Shaping an antibody to an arginine-flanked patch of a KH domain

An arginine on a helix, with nonpolar side chains beside it, marked the site studied here on a KH domain-containing protein from an Elusimicrobiota bacterium. The binder was an antibody Fv, numbered sequentially along each chain. All structures and binding effects described here were computed, and none was measured.

Target sequence: MNDLISYMISSILGDKNDVNITLVENENELRVQINASSSSKSKLIGRDGKVINSMREYLRAISKKFNKRVYIEINEN

Starting antibody: VH: EVKLLESGGGLVKPGGSLKLSCTASGITISFYGMSWVRQIPEKRLEWVASIDFLEDPYYPDSVAGRFTISRDNVRNILYLQMSSLRSEDTALYYCARGLAAQYWGQGTLVTVSS VL: DIVMTQAAFSNPVTLGTSASISCRSTKSVLDSLGFQELYWYLQKPGQSPQLLIYQLSKRASGVPNRFSSSGSGTDFTLRISRVEAEDVGVYYCAQLYEGSLTFGGGTKLEIK

In silico complex, binder last:
């Protein structure tokens, strides 16, 4: 598992206590699972969508740089 | 409550174009992949387009080059631009949340007939 | 090309008994990360399809535990214990593979 990717995603999300991030990867694929409470869903968007868009742009850059297909799931507890 | 409401279906001649819309409420489509799936009444389901979280589109060979999926995350609207339409594109078109169609709208009917 | 195969009709069942619906794929649903991307949907008469099972065996929100799914690789079974009248409809399996979603032809559940 790439601890740098996990660290960067956590930094973008701002250390929200009820949001859990799980990464599963191999050389060709990265799967990101984010679990959040129903009360936390608006926090994942952020003001004017800034948080979710920052996470999208980061993961897009990872996909391009490492030539990985990136798959993301956002689930509600 | 989640709702996906498709619109823009109708009658069109072969070779024509049509743009479908799917207005979402109760969910933020920016969180998810989104899909279009079609069905000839009482017949098989056929996936026709999806767009993932990273905004990458996917299409089967049957529609590749003719259909374009897109979305407006601010307005919470998913689109399907269809061109070079054929009679075999006649179907009820569903908007769905997720790459595996985890939640479905009610569909909008597209009829391609001379 | 991935093909998902289902019989068009189930064996007819008596209300309150069990039903099984089979699905076969030409390609294993086990992906390179160990996820099994097999899905089951129910389309009741006059309605849109609804998700029953995701990732082989996980029930979607609100789906009763009398629905269960099992299988491996290329052969899968949806089991409905204690079939109710509201379970009537067409059951579809599907596989998600590298952004592509492939549906089976659907199996109509018949009540005796």
């Amino acid at each position: 598992m790439n601890d740098l990717i996990s660290y960067m995603i956590s930094s973008i999300l701002g250390d929200k206590n009820d949001v859990n991030i799980t990464l599963v990867e191999n050389e060709n694929e990265l799967r990101v699972q984010i679990n959040a409470s129903s009360s936390s869903k608006s926090k994942l968007i952020g003001r004017d969508g800034k948080v979710i868009n920052s996470m999208r742009e980061y993961l897009r850059a990872i996909s391009k740089k490492f030539n990985k297909r990136v798959y993301i799931e956002i689930n509600e507890n | 409550e989640v709702k996906l409401l498709e619109s823009g279906g109708g009658l069109v001649k072969p070779g024509g174009s049509l743009k479908l819309s799917c207005t979402a409420s109760g969910i933020t489509i920016s969180f998810y992949g989104m899909s279009w799936v079609r069905q000839i009444p009482e017949k098989r389901l056929e996936w026709v387009a999806s767009i993932d979280f990273l905004e990458d589109p996917y299409y089967p060979d049957s529609v590749a080059g003719r259909f374009t999926i897109s979305r407006d995350n601010v307005r919470n609207i998913l689109y399907l631009q269809m061109s070079s339409l054929r009679s075999e594109d006649t179907a009820l078109y569903y908007c769905a949340r997720g790459l595996a169609a985890q939640y479905w709208g009610q569909g909008t009917l597209v009829t391609v007939s001379s | 090309d991935i093909v998902m195969t289902q019989a068009a009709f189930s064996n007819p069942v008596t209300l309150g008994t069990s039903a099984s619906i089979s699905c076969r794929s030409t390609k294993s649903v086990l992906d390179s990360l160990g996820f099994q991307e097999l899905y089951w949907y129910l389309q009741k008469p006059g309605q849109s399809p609804q998700l029953l099972i995701y990732q082989l065996s996980k029930r979607a929100s609100g789906v009763p535990n009398r629905f269960s799914s099992s299988g491996s690789g290329t052969d899968f079974t949806l089991r409905i214990s204690r079939v109710e009248a509201e379970d009537v409809g067409v059951y579809y399996c599907a596989q998600l593979y590298e952004g592509s979603l492939t549906f089976g032809g659907g199996t109509k559940l018949e009540i005796k």

That arginine, target Arg56, hydrogen-bonded to heavy-chain Ser30 and formed a salt bridge with heavy-chain Glu55. Heavy-chain Phe31, Phe53 and Leu54 covered the neighboring nonpolar surface, while the light-chain CDR-L1 loop lay across the target's strands. This design served as the current lead until a mutant displaced it.

Swapping heavy-chain phenylalanine 31 to tryptophan, heavy-chain phenylalanine 53 to glutamate and light-chain glutamine 55 to lysine lowered predicted affinity. Trp31 lost contact with target Lys41, and Glu53 gave up the ring's packing against target Ile52, Met55 and Arg56. Lys55 formed a salt bridge with target Glu73 but approached the like-charged Arg31. Lost nonpolar contact may have outweighed the new ion pair.

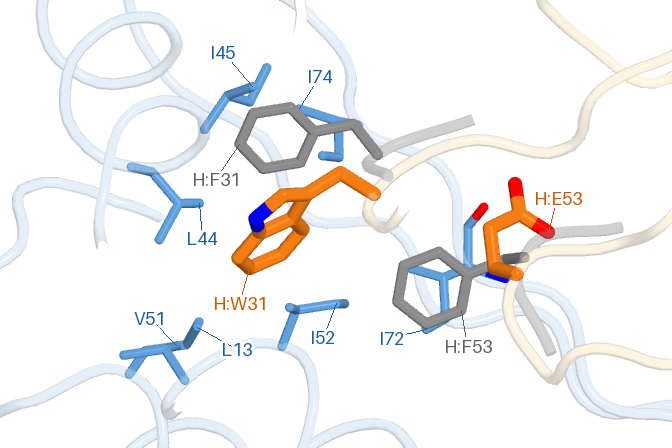
Heavy-chain Trp31 and Glu53 near target Leu44, Ile45, Ile52 and Ile72, with old side chains gray, new ones orange and target residues blue. The close-ups each come from a single predicted structure, whose polar contacts are dashed; a bond that most other predictions lack is treated as absent in the text.

The next mutant changed heavy-chain serine 30 to tyrosine and leucine 99 to asparagine, plus light-chain leucine 33 to phenylalanine and glutamate 98 to glycine. Predicted affinity decreased sharply. No reliable binding mode emerged, so blame could not be assigned, although the swaps touched residues that had engaged target Arg56, Tyr71 and the stretch around Val24.

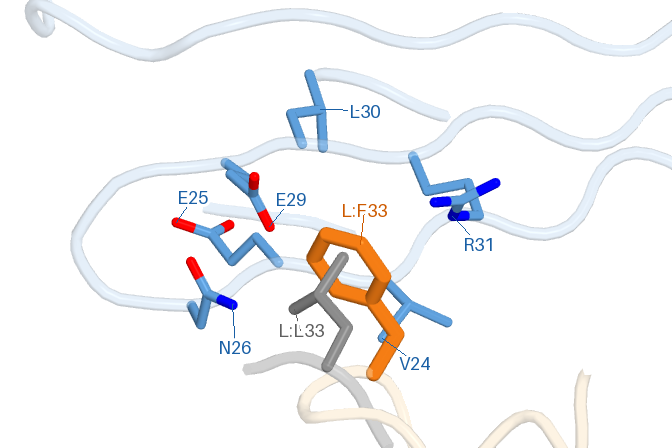
Light-chain leucine 33 to phenylalanine beside target Val24, Asn26, Glu29 and Arg31.

Heavy-chain phenylalanine 31 to tyrosine, alone, was computed to be unfavorable. Phenylalanine had reached target Lys41, Leu44, Ile45, Ile52 and Ile74, whereas tyrosine retained only Ile45 and Ile52. Side-chain bonds to target Arg56 and Glu73 also disappeared. The largely nonpolar pocket probably had no good place for a hydroxyl.

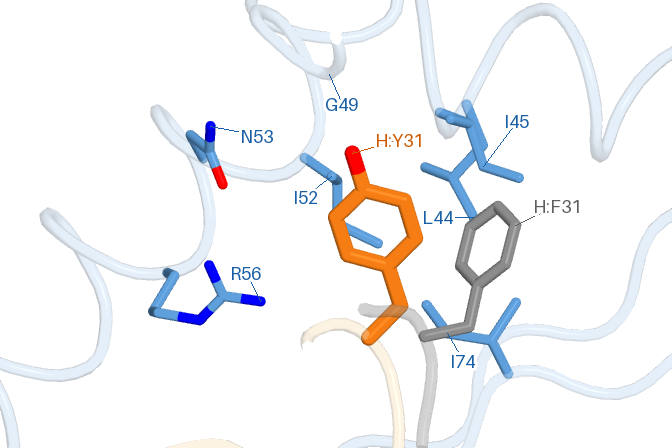
Heavy-chain phenylalanine 31 to tyrosine among target Leu44, Ile45, Ile52 and Ile74.

Heavy-chain glutamate 55 to glycine, combined with light-chain serine 32 to aspartate, glutamine 36 to asparagine and glutamate 98 to glycine, had a strongly negative predicted effect. The complex could not be modelled with confidence. The swaps removed the carboxylate paired with target Arg56 and put an acid where serine had bonded to target Glu29, and either might have contributed.

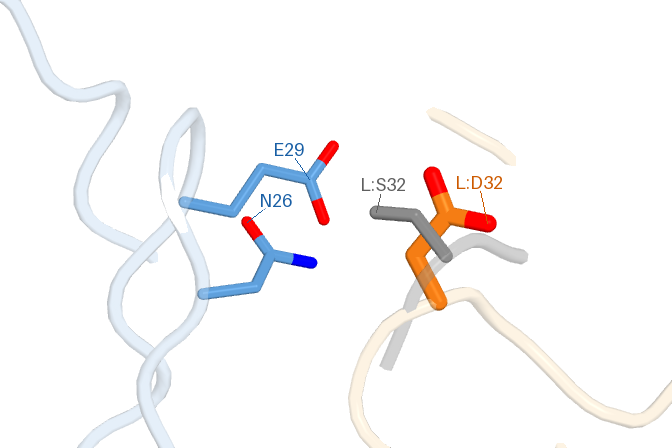
Light-chain serine 32 to aspartate beside target Asn26 and Glu29.

With heavy-chain phenylalanine 53 to tyrosine, predicted affinity was much lower. The original ring in CDR-H2 had nestled against target Ile52, Met55, Arg56 and Ile72, but the mutant had no dependable placement. Since only a hydroxyl was added, this position apparently tolerated extra polarity or length poorly.

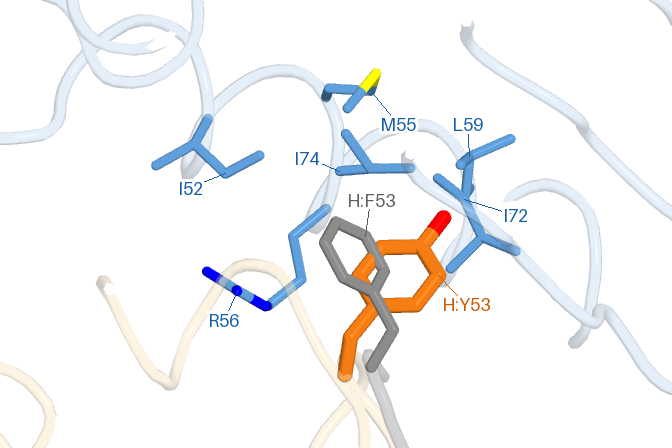
Heavy-chain Tyr53, laid onto the current lead's pose, near target Ile52, Met55, Arg56 and Ile72.

Heavy-chain leucine 54 to glutamine and leucine 99 to isoleucine, with light-chain aspartate 31 to asparagine and serine 32 to leucine, were computed to be highly unfavorable. The binding mode became uncertain. Glutamine may have suited target Leu59 and Val70 less well than leucine, and light-chain Leu32 could not reproduce serine's side-chain bonds to target Asn26 and Glu29.

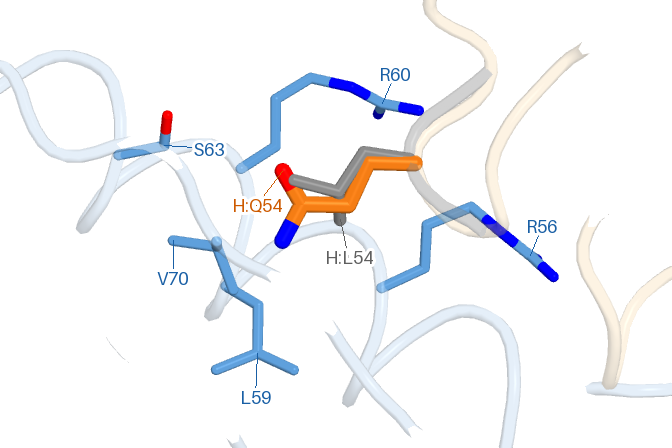
Heavy-chain Gln54, laid onto the current lead's pose, near target Leu59, Arg60 and Val70.

Heavy-chain serine 30 to glutamine left predicted affinity essentially unchanged. Glutamine kept the backbone bond to target Arg56 and reached Ile52, but lost the side-chain hydrogen bond. Gains and losses elsewhere seemed to cancel, and the swap was not retained.

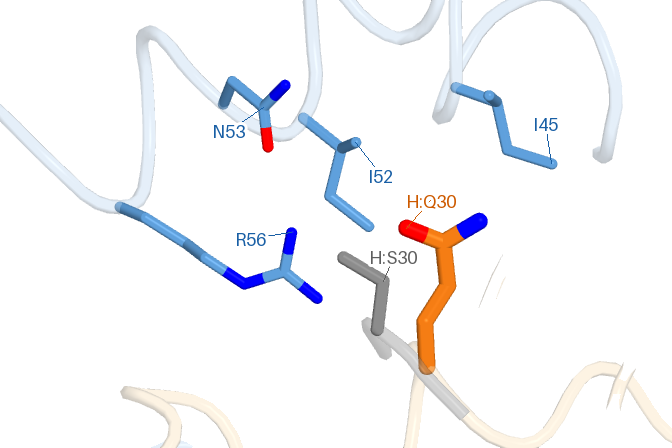
Heavy-chain serine 30 to glutamine beside target Ile52 and Arg56.

Predicted affinity decreased when light-chain leucine 33 was swapped to glycine. Leucine had spread across target Val24, Glu25, Asn26, Glu29 and Arg31, while glycine merely grazed Asn26, and neighboring light-chain Ser32 lost a hydrogen bond there. Even this polar surface seemed to reward a nonpolar cover, since its side chains have hydrocarbon stems.

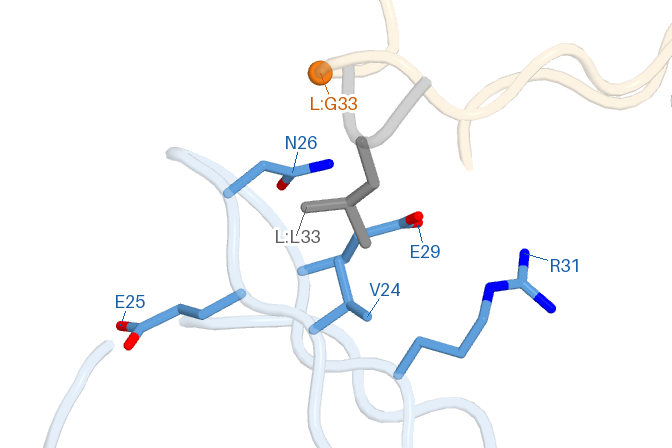
Light-chain leucine 33 to glycine over target Val24, Asn26, Glu29 and Arg31.

Another mutant joined heavy-chain phenylalanine 53 to leucine, leucine 54 to isoleucine and glutamate 55 to asparagine with light-chain phenylalanine 35 to tyrosine. Its predicted affinity was far lower, and no trustworthy complex resulted. Preserving nonpolar character at heavy-chain 53 and 54 had not sufficed, though altered shape could not be separated from the lost charge or added hydroxyl.

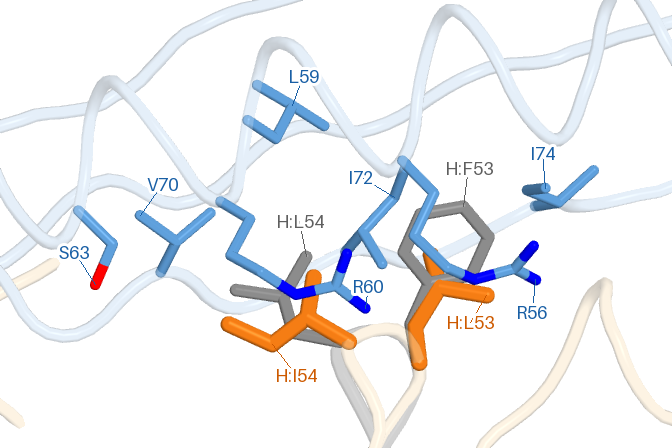
Heavy-chain Leu53 and Ile54, laid onto the current lead's pose, near target Arg56, Leu59, Val70 and Ile72.

Heavy-chain serine 30 to asparagine increased predicted affinity, and this mutant became the current lead. Like serine, asparagine bonded to target Arg56 through both backbone and side chain, so the contacts did not explain the gain. Its amide may have met the arginine with better geometry than either the short hydroxyl or the longer glutamine.

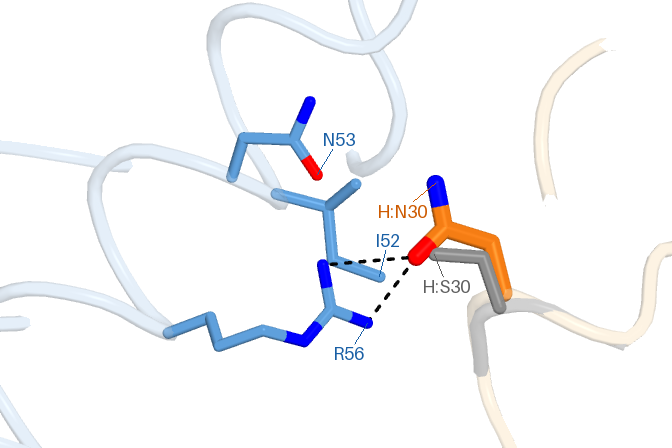
Heavy-chain serine 30 to asparagine beside target Ile52, Asn53 and Arg56.

Heavy-chain asparagine 30 to aspartate and tyrosine 32 to serine, with light-chain aspartate 31 to glutamate, had a positive predicted effect, and all were carried forward. Asp30 formed a salt bridge with target Arg56 and touched Ile52. Heavy-chain Ser32 surrendered tyrosine's hydrogen bond to target Lys41, but heavy-chain Thr28 now bonded to Lys41 and Glu76. Light-chain Glu31 no longer sat close to the like-charged target Glu29. Any of these could have helped.

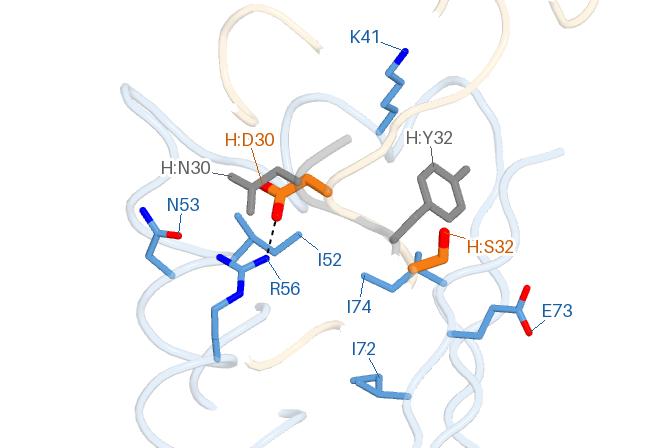
Heavy-chain Asp30 and Ser32 near target Lys41, Arg56 and Glu73.

Swapping heavy-chain isoleucine 27 to proline and phenylalanine 31 to lysine, along with light-chain serine 32 to glycine and glycine 99 to aspartate, greatly decreased predicted affinity. No convincing arrangement was found. Phe31 had by then added contact with target Glu76 and a backbone bond to Ile74, and putting a charge in its pocket was one plausible cause.

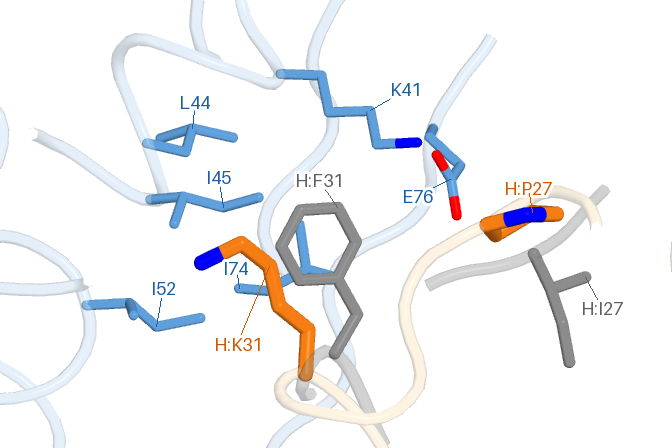
Heavy-chain Lys31 and Pro27, laid onto the current lead's pose, near target Lys41, Ile45, Ile74 and Glu76.

Heavy-chain aspartate 30 to asparagine, proline 57 to threonine and glutamine 102 to lysine, together with light-chain glutamate 31 to serine, gave higher predicted affinity and a new current lead. Lys102 in CDR-H3 gained a salt bridge with target Glu73, and light-chain Ser31 hydrogen-bonded to target Glu29, where the previous residues had made no lasting contact. Asn30 traded its salt bridge with target Arg56 for a hydrogen bond, while Thr57 stayed clear of the target. Better pairing with the two acids was a likely contributor.

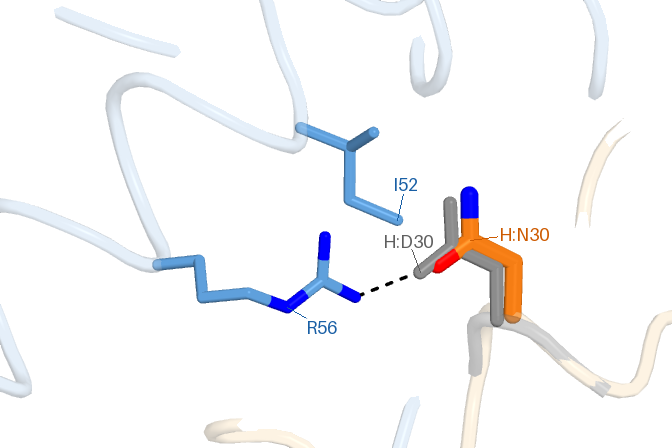
Heavy-chain aspartate 30 to asparagine beside target Ile52 and Arg56.

Heavy-chain phenylalanine 31 to tryptophan, now on its own, was computed to be strongly unfavorable. The larger ring reached target Met55 but lost Lys41, Glu76 and the backbone bond to Ile74. Heavy-chain Thr28 also lost its hold on Lys41 and Glu76, suggesting that the extra bulk displaced the loop.

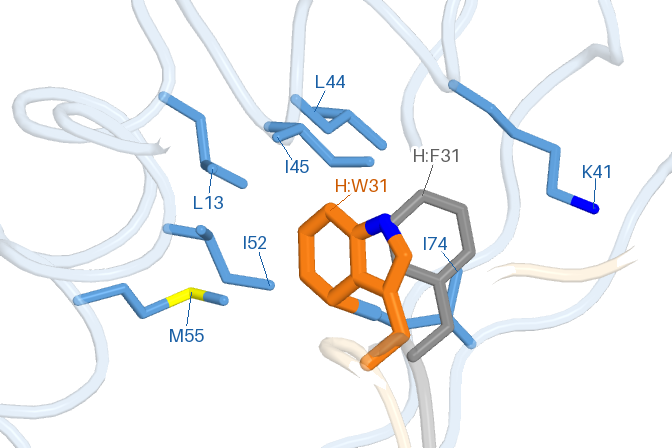
Heavy-chain phenylalanine 31 to tryptophan among target Lys41, Leu44, Ile52, Met55 and Ile74.

For heavy-chain phenylalanine 53 to aspartate, glutamate 55 to tyrosine and lysine 102 to histidine, the predicted effect was very negative. The antibody could not be placed reliably. The swaps replaced a well-packed ring with a charge and removed the partners in salt bridges to target Arg56 and Glu73, leaving their individual costs unknown.

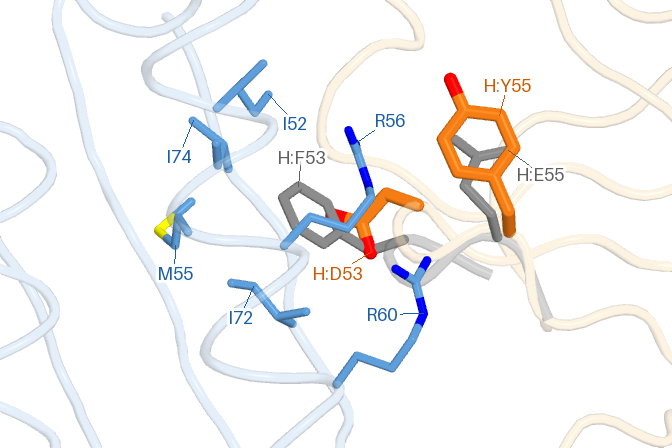
Heavy-chain Asp53 and Tyr55, laid onto the current lead's pose, near target Met55, Arg56 and Ile72.

Heavy-chain asparagine 30 to aspartate, tested alone, had a roughly neutral predicted effect and was not adopted. A salt bridge replaced the hydrogen bonds to target Arg56, and heavy-chain Leu54 lost contact with that arginine. This near equivalence suggested that both earlier combined gains owed more to the swaps accompanying position 30.

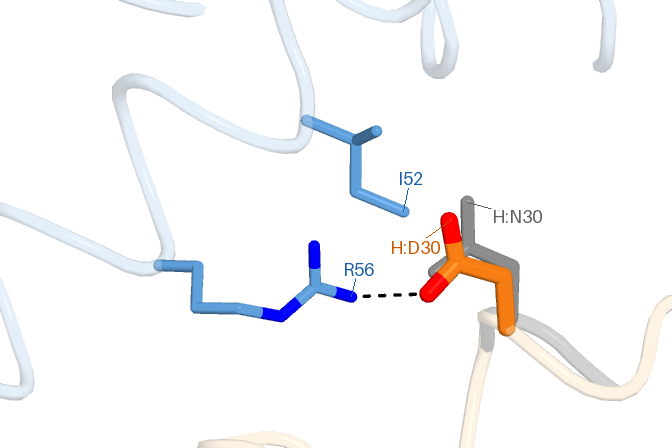
Heavy-chain asparagine 30 to aspartate beside target Ile52 and Arg56.

The best design overall therefore carried heavy-chain Asn30, Ser32, Thr57 and Lys102 with light-chain Ser31. Its interface was modelled confidently, and its predicted affinity was much higher than at the start.

Final antibody: VH: EVKLLESGGGLVKPGGSLKLSCTASGITINFSGMSWVRQIPEKRLEWVASIDFLEDTYYPDSVAGRFTISRDNVRNILYLQMSSLRSEDTALYYCARGLAAKYWGQGTLVTVSS VL: DIVMTQAAFSNPVTLGTSASISCRSTKSVLSSLGFQELYWYLQKPGQSPQLLIYQLSKRASGVPNRFSSSGSGTDFTLRISRVEAEDVGVYYCAQLYEGSLTFGGGTKLEIK

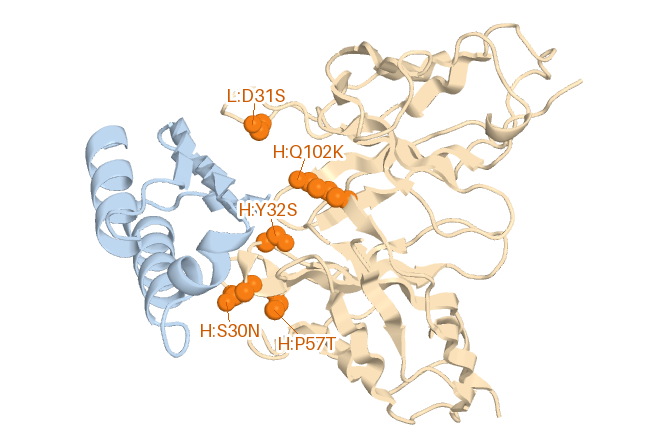
The final complex, with the target pale blue, the antibody pale orange and side chains differing from the start as orange spheres.

The predictions favored phenylalanine at heavy-chain 31 and 53, filling the nonpolar surface around target Ile45, Ile52, Met55 and Ile74, and light-chain Leu33 covering the strands. Heavy-chain Leu54 and Glu55 remained beside target Arg56, though neither was tested alone. That arginine was best served by asparagine or aspartate at heavy-chain 30. Combined swaps also supported a small heavy-chain residue 32, a lysine at heavy-chain 102 for target Glu73, and a neutral hydrogen-bond donor at light-chain 31 for target Glu29. The predictions argued against adding hydroxyls, bulk or charge at the two phenylalanines, and against stripping the side chain from light-chain Leu33.